Researcher: The target is a bacterial carbohydrate-binding domain-containing protein: MAIDGRLNEKAWKQAAWTDAFVDIEGDKKPLPLQETRVKMLWDNQYLYIAAQIEEEHIWAYQDQKDQIVYLENDFEVFIDPDGDTENYYELEINAINNTFDLFLPKTYRKGGRAQLKWDIKGLKSAVSVDGTVNDAKDKDKRWIVEIAIPFASLATEDVQPVMPADGSEWRINFSRVNWQHEVGQDGRYSRKRNTKTGKIIPEYNWVWSPQGIINMHYPEYWGKLLFRDESAGKAR

The starting binder is a nanobody, numbered sequentially along its chain: QLQLVESGGGLVQAGGSMRLSCAASGTITDYLMGWHRQAPGKQRELVAKIYDDDISSDDSVKGRFTISRDNTKNTVYLQMNSLKVEDTAVYYCAAYILAYYSDAYWGQGTQVTVSS

Predicted complex (target, then binder):
Amino acid sequence: MAIDGRLNEKAWKQAAWTDAFVDIEGDKKPLPLQETRVKMLWDNQYLYIAAQIEEEHIWAYQDQKDQIVYLENDFEVFIDPDGDTENYYELEINAINNTFDLFLPKTYRKGGRAQLKWDIKGLKSAVSVDGTVNDAKDKDKRWIVEIAIPFASLATEDVQPVMPADGSEWRINFSRVNWQHEVGQDGRYSRKRNTKTGKIIPEYNWVWSPQGIINMHYPEYWGKLLFRDESAGKAR
Amino acid sequence: QLQLVESGGGLVQAGGSMRLSCAASGTITDYLMGWHRQAPGKQRELVAKIYDDDISSDDSVKGRFTISRDNTKNTVYLQMNSLKVEDTAVYYCAAYILAYYSDAYWGQGTQVTVSS
């Protein structure tokens, strides 16, 4: 499987898209202004994730490792391999393929603290853009994220990897952080500020599985990922 | 509403050293704390960050700048050694909450000027 940000392989063409993302607060908010959909595949080594992210203005300036990616528009993956709501992993990626990852032994609200030096060893990622990055003169269409996560990489010194098999079930969710933008006289994008308060206008959080609250760190409300052998299920 | 006030900036000759301080109005233990800088005509850039025991810095300052913090004084420091003219900028302290997607709290900045 080539990880090049293009979803033209036979396996991807046969994989089903998820439903479009909804607001993190679910039915309490309008449908997202821009659509996001995900496809997933797996083999004996990797979980493959593809996201199609409609975006009329694609911008990302955070291009260095360990930058705080969610302060700009990003796509995010949350994975709990054994579904017990503890020992879970987070990956964030922006339109220029910069990544930020962390491990949480337990949720922040239960006193957990992120391990930011944890890295997904052997992560493969790519982004393709239908449009222009950081050019405010044009209207863009979408960016496509393609990710391969080694199952063995979802581990720490104290936490063993959980290798899925036919019938395995994980907790997983996806999030898209979308900031309203403004364009300065220099032509650069930035997050839009409220003209009266000067504060950054809060982001949209568009997600696959709604949380009911503006907080992704409620694994109890994440979705379920069922692993099916193609010969056994003929689905996925 | 966490408030941040930077201090310690000023004029320094190339090759010199300087220590910046960022005093917070409240507890900083649970924040990711960062130092950013903005040179004239350039975008603000992250220089160094610290969360719990995790420290990282931009490649342009690695080995020269060290971030640290004292949670009992609610203060973050940036020790800058072997200063170069290219380090001239306004330096900003920032505090980030990783559990919630919100903008950082920002200080008003302190000017650092490195002369040759």

Modeller: All structures and outcomes here are computed, not measured by experiment.

Researcher: In the binder's CDR3, L98 rests against target Y108 and L116, and Y100 against target N215. Would you expect L98D/Y100A to loosen the binder's hold?

Modeller: Yes, the predicted hold loosens, and no reliable pose emerges. A charge beside hydrophobic residues and the loss of a ring could both hurt, but their effects can't be separated.

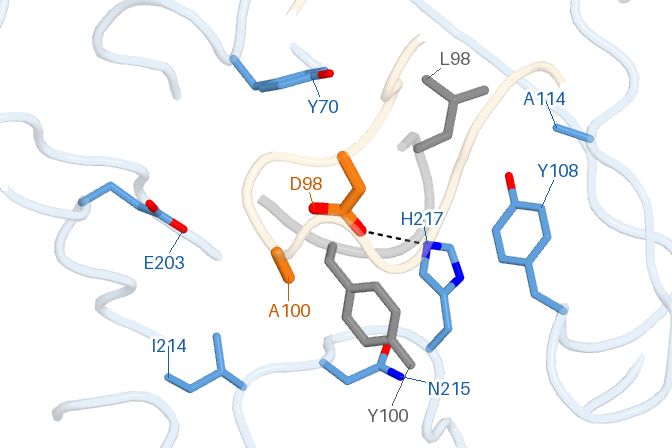
L98D/Y100A near target Y108, I214 and N215, with old side chains in gray, new ones in orange and target residues in blue. In every panel, a dashed line is a polar contact in that particular model; the discussion ignores those that don't recur across predictions.

Researcher: Binder I55, in CDR2, has no steady partner, while L98 meets target Y108 and L116. After I55W/L98W, how well does the nanobody bind?

Modeller: Probably less well than the template, our best design so far. Its modelled placement is uncertain. Tryptophan may be too bulky at 98, though I55W could also contribute.

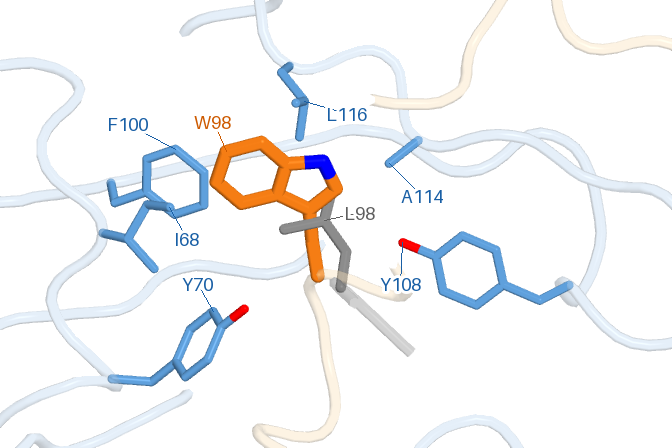
L98W among target I68, Y70, Y108 and L116.

Researcher: In CDR2, Y51 lies against target A114 and L116 and hydrogen-bonds to A114's backbone. Is Y51L an improvement over the template?

Modeller: No, it's a predicted step backward, with no dependable pose. Leucine lacks both the ring and the hydroxyl, so it probably can't reproduce that combination of packing and bonding.

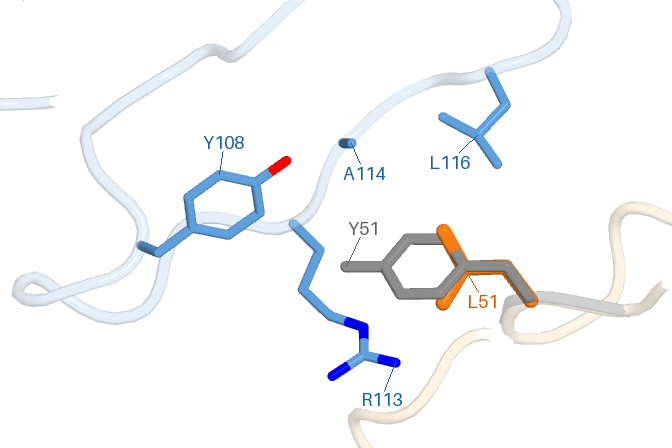
Y51L laid onto the template's pose, near target R113, A114 and L116.

Researcher: S56, also in CDR2, touches target D66. Would you expect S56I to weaken binding?

Modeller: Yes, predicted binding weakens. The new contacts are uncertain, but a branched hydrophobic group may suit that aspartate's surroundings less than a small polar serine does.

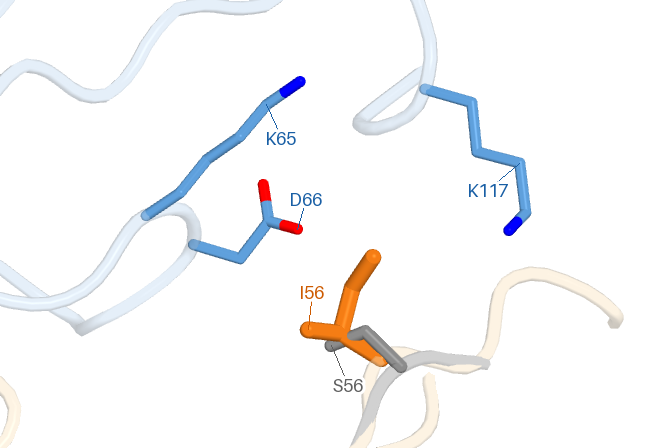
S56I laid onto the template's pose, near target K65, D66 and K117.

Researcher: D54 in CDR2 contacts target L116 and K117, hydrogen-bonding to L116's backbone. How well does the candidate with D54Q bind?

Modeller: Better than before, by prediction, so it becomes the template. Q54 hydrogen-bonds to the backbone of target A114, L116 and K117 and lies along Q115 and L116, although binder D52 loses its salt bridge to target R113. Glutamine reaches farther and can donate as well as accept hydrogen bonds, which likely suits this loop's backbone.

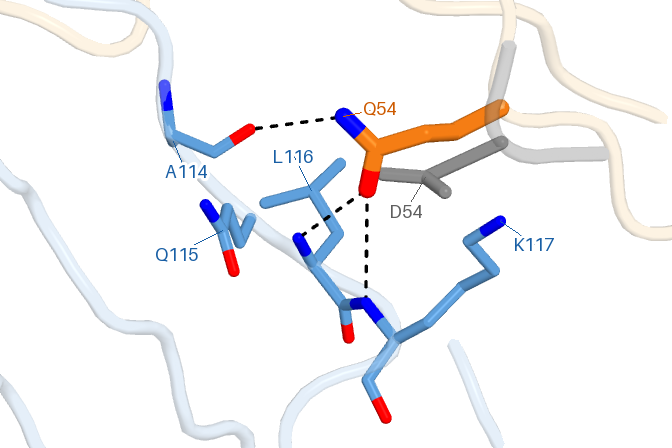
D54Q beside target A114, Q115, L116 and K117.

Researcher: Q54 has those backbone bonds, while CDR3's Y101 touches target Y70, E76, V177, E203 and N205 and hydrogen-bonds to E76. Does Q54E/Y101P improve on the template?

Modeller: No, it's predicted to be on par, so the template stays. E54 touches target L116 and K117 without the backbone bonds, and P101 keeps only target Y70, V177 and E203. Binder D52 regains its salt bridge, while binder D58 loses a hydrogen bond to target Q64. The contacts don't readily explain why these losses cost so little.

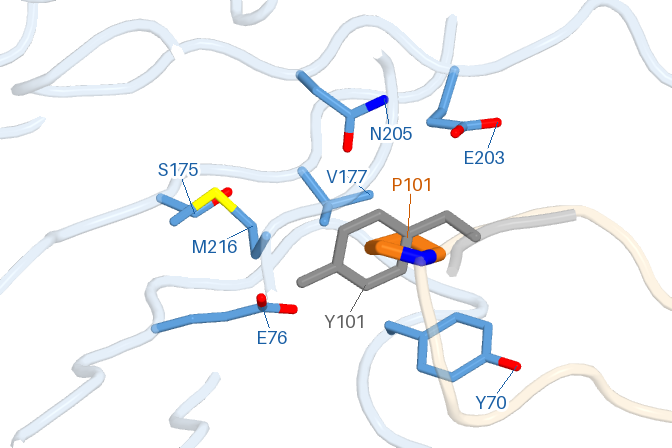
Y101P among target Y70, E76, V177 and E203.

Researcher: In the template, CDR1's T29 just grazes target R113, and binder S56 only brushes target D66. Would you expect T29D/S56Y to loosen the hold?

Modeller: Yes, the modelled hold is far looser, with no trustworthy pose. Both candidates that enlarge residue 56 fare worse, which suggests limited room there, but T29D may share the blame.

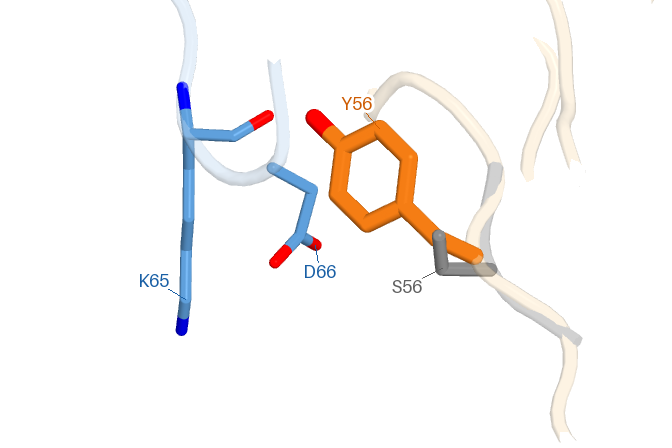
S56Y laid onto the template's pose, beside target K65 and D66.

Researcher: CDR1's L32 leans on target I68. Binder Y51 contacts target R113, A114 and L116, bonding to A114's backbone. After L32F/Y51V, how well does the nanobody bind?

Modeller: Far less well, the prediction says, and it can't be placed with confidence. Valine, like leucine earlier, cannot supply tyrosine's ring or hydroxyl. Phenylalanine might also crowd target I68, though that change isn't tested alone.

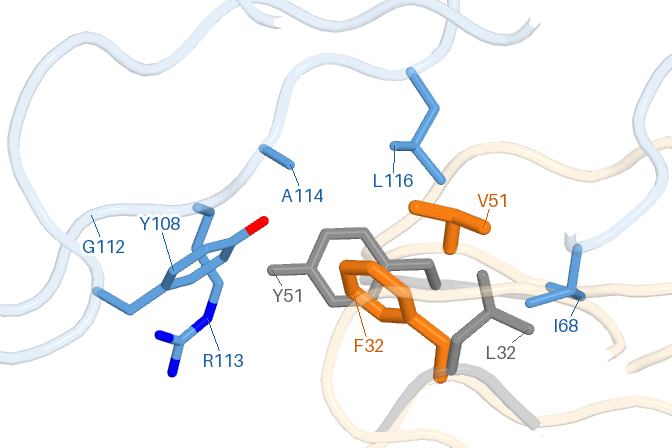
L32F/Y51V laid onto the template's pose, near target I68, R113, A114 and L116.

Researcher: D52 in CDR2 makes only glancing contact with target R113, and the backbone of CDR3's I97 hydrogen-bonds to target Y70. Is D52Y/I97N an improvement?

Modeller: Yes, a predicted improvement, and both changes enter the template. Y52 settles against target R113, and N97 keeps the backbone bond. Framework Q43 gains a hydrogen bond to target R188, and binder Y101 reaches target M216. Binder D30 loses its salt bridge to R113, and binder K49 its packing against target D66. A ring against arginine's flat guanidinium group could help, but this pair doesn't isolate either change.

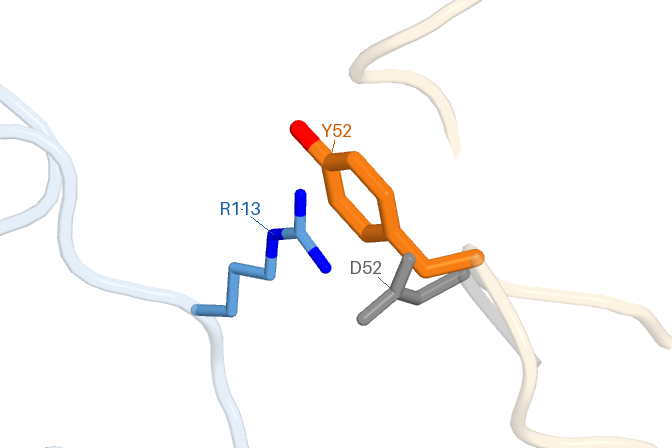
D52Y beside target R113.

Researcher: With binder Y52 now against target R113, would you expect Y52F to loosen the hold?

Modeller: No, the predicted hold is about unchanged, and the template keeps tyrosine. F52 meets the same arginine, suggesting that the hydroxyl adds little.

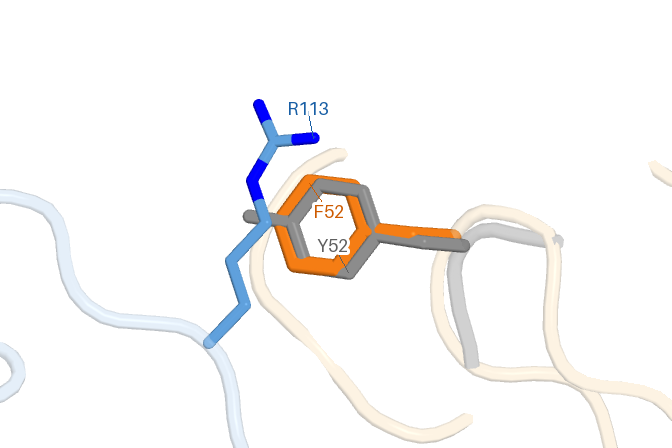
Y52F beside target R113.

Researcher: Y52Q replaces that ring on target R113 with an amide. How well does this candidate bind?

Modeller: It's expected to bind less well. Q52 still touches the arginine, so contact alone seems insufficient. A broad, rigid ring probably offers a better surface than a flexible polar chain.

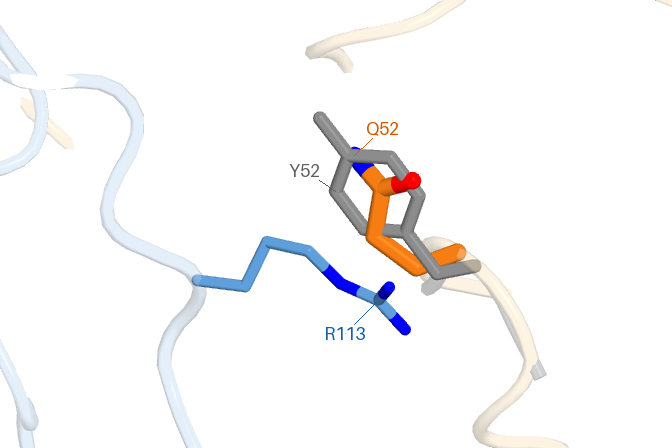
Y52Q beside target R113.

Researcher: Y52G removes the side chain resting on target R113 altogether. Is that an improvement over the template?

Modeller: No, it's a computed step backward. G52 hardly reaches the arginine, although binder Q54 picks up contact with target Q115. The missing ring is the likely cost, and glycine may also make CDR2 floppier.

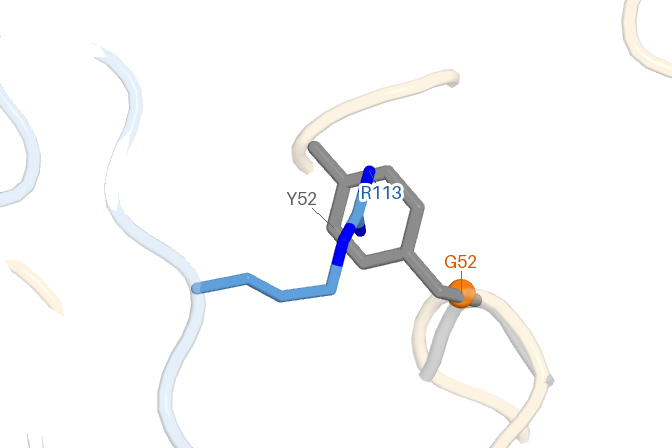
Y52G beside target R113.

Researcher: Binder Y52 lies against target R113, while CDR3's S102 skims target Y70, L71, W179 and E203. Would you expect Y52R/S102D to weaken the hold?

Modeller: Yes, the predicted hold is much weaker, and no convincing pose remains. Each change could bring like charges together, R52 near target R113 and D102 near target E203. Either or both may be responsible.

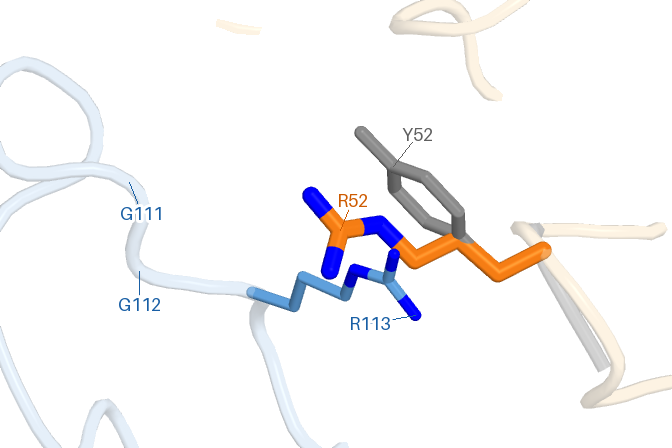
Y52R laid onto the template's pose, near target G111, G112 and R113.

Researcher: Y96 in CDR3 sits against target I68 and L71. After Y96F, how well does the nanobody bind?

Modeller: It's predicted to bind better, so the change is kept. F96 retains both partners, and their hydrophobic side chains plausibly favor a ring without a hydroxyl. Shifts elsewhere may matter too: binder Q43 gains contact with target Y61, and binder Y100 with target I214. Binder Y101 adds a hydrogen bond to target E92 but leaves M216, and binder D103 loses its salt bridge to target R191 and its contact with I200.

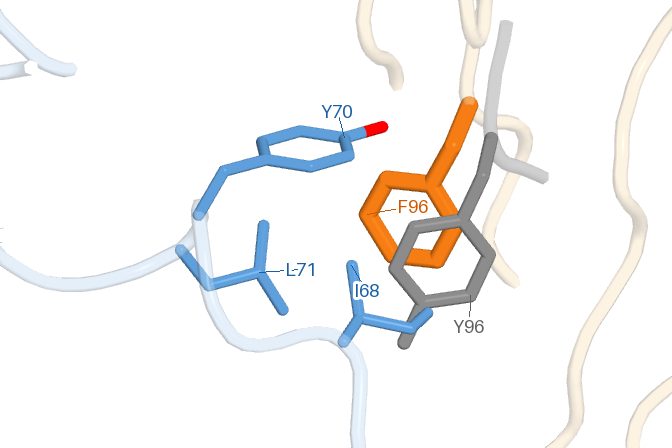
Y96F near target I68, Y70 and L71.

Researcher: Which candidate ranks highest overall?

Modeller: The one carrying D52Y/D54Q/Y96F/I97N, which has a confidently modelled interface and is predicted to bind far better than the start: QLQLVESGGGLVQAGGSMRLSCAASGTITDYLMGWHRQAPGKQRELVAKIYYDQISSDDSVKGRFTISRDNTKNTVYLQMNSLKVEDTAVYYCAAFNLAYYSDAYWGQGTQVTVSS

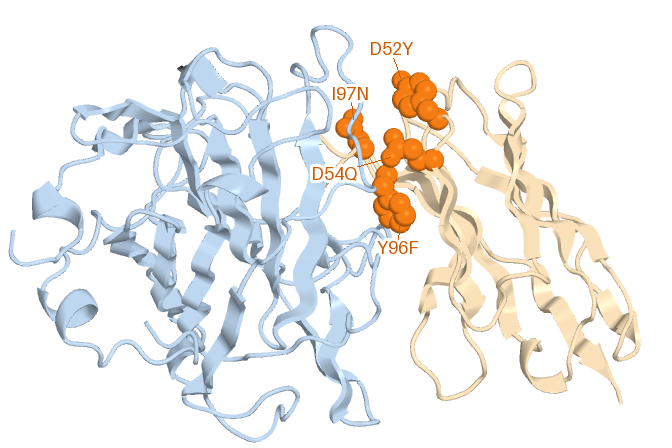
The final complex, with the target in pale blue, the binder in pale orange and the D52Y/D54Q/Y96F/I97N side chains as orange spheres.

Researcher: What does this target want from a binder?

Modeller: Along the target's R113 to K117 loop, the predictions favor tyrosine at binder position 51, an aromatic ring at 52 and glutamine at 54, combining packing with hydrogen bonds to the backbone. They favor hydrophobic side chains nearby: binder L32 on target I68, F96 on target I68 and L71, and L98 and A99 on target Y108. Binder Q43, K49 and D58 add hydrogen bonds. So does Y101, to target E76, E90 and E92, although one paired change replaces it at little predicted cost.

The predictions disfavor aliphatic replacements at binder position 51, glutamine or glycine at 52, and bulk at 56. Less certainly, since the evidence comes from paired changes, they also argue against aspartate or tryptophan at 98 and against placing like charges beside target R113 or E203.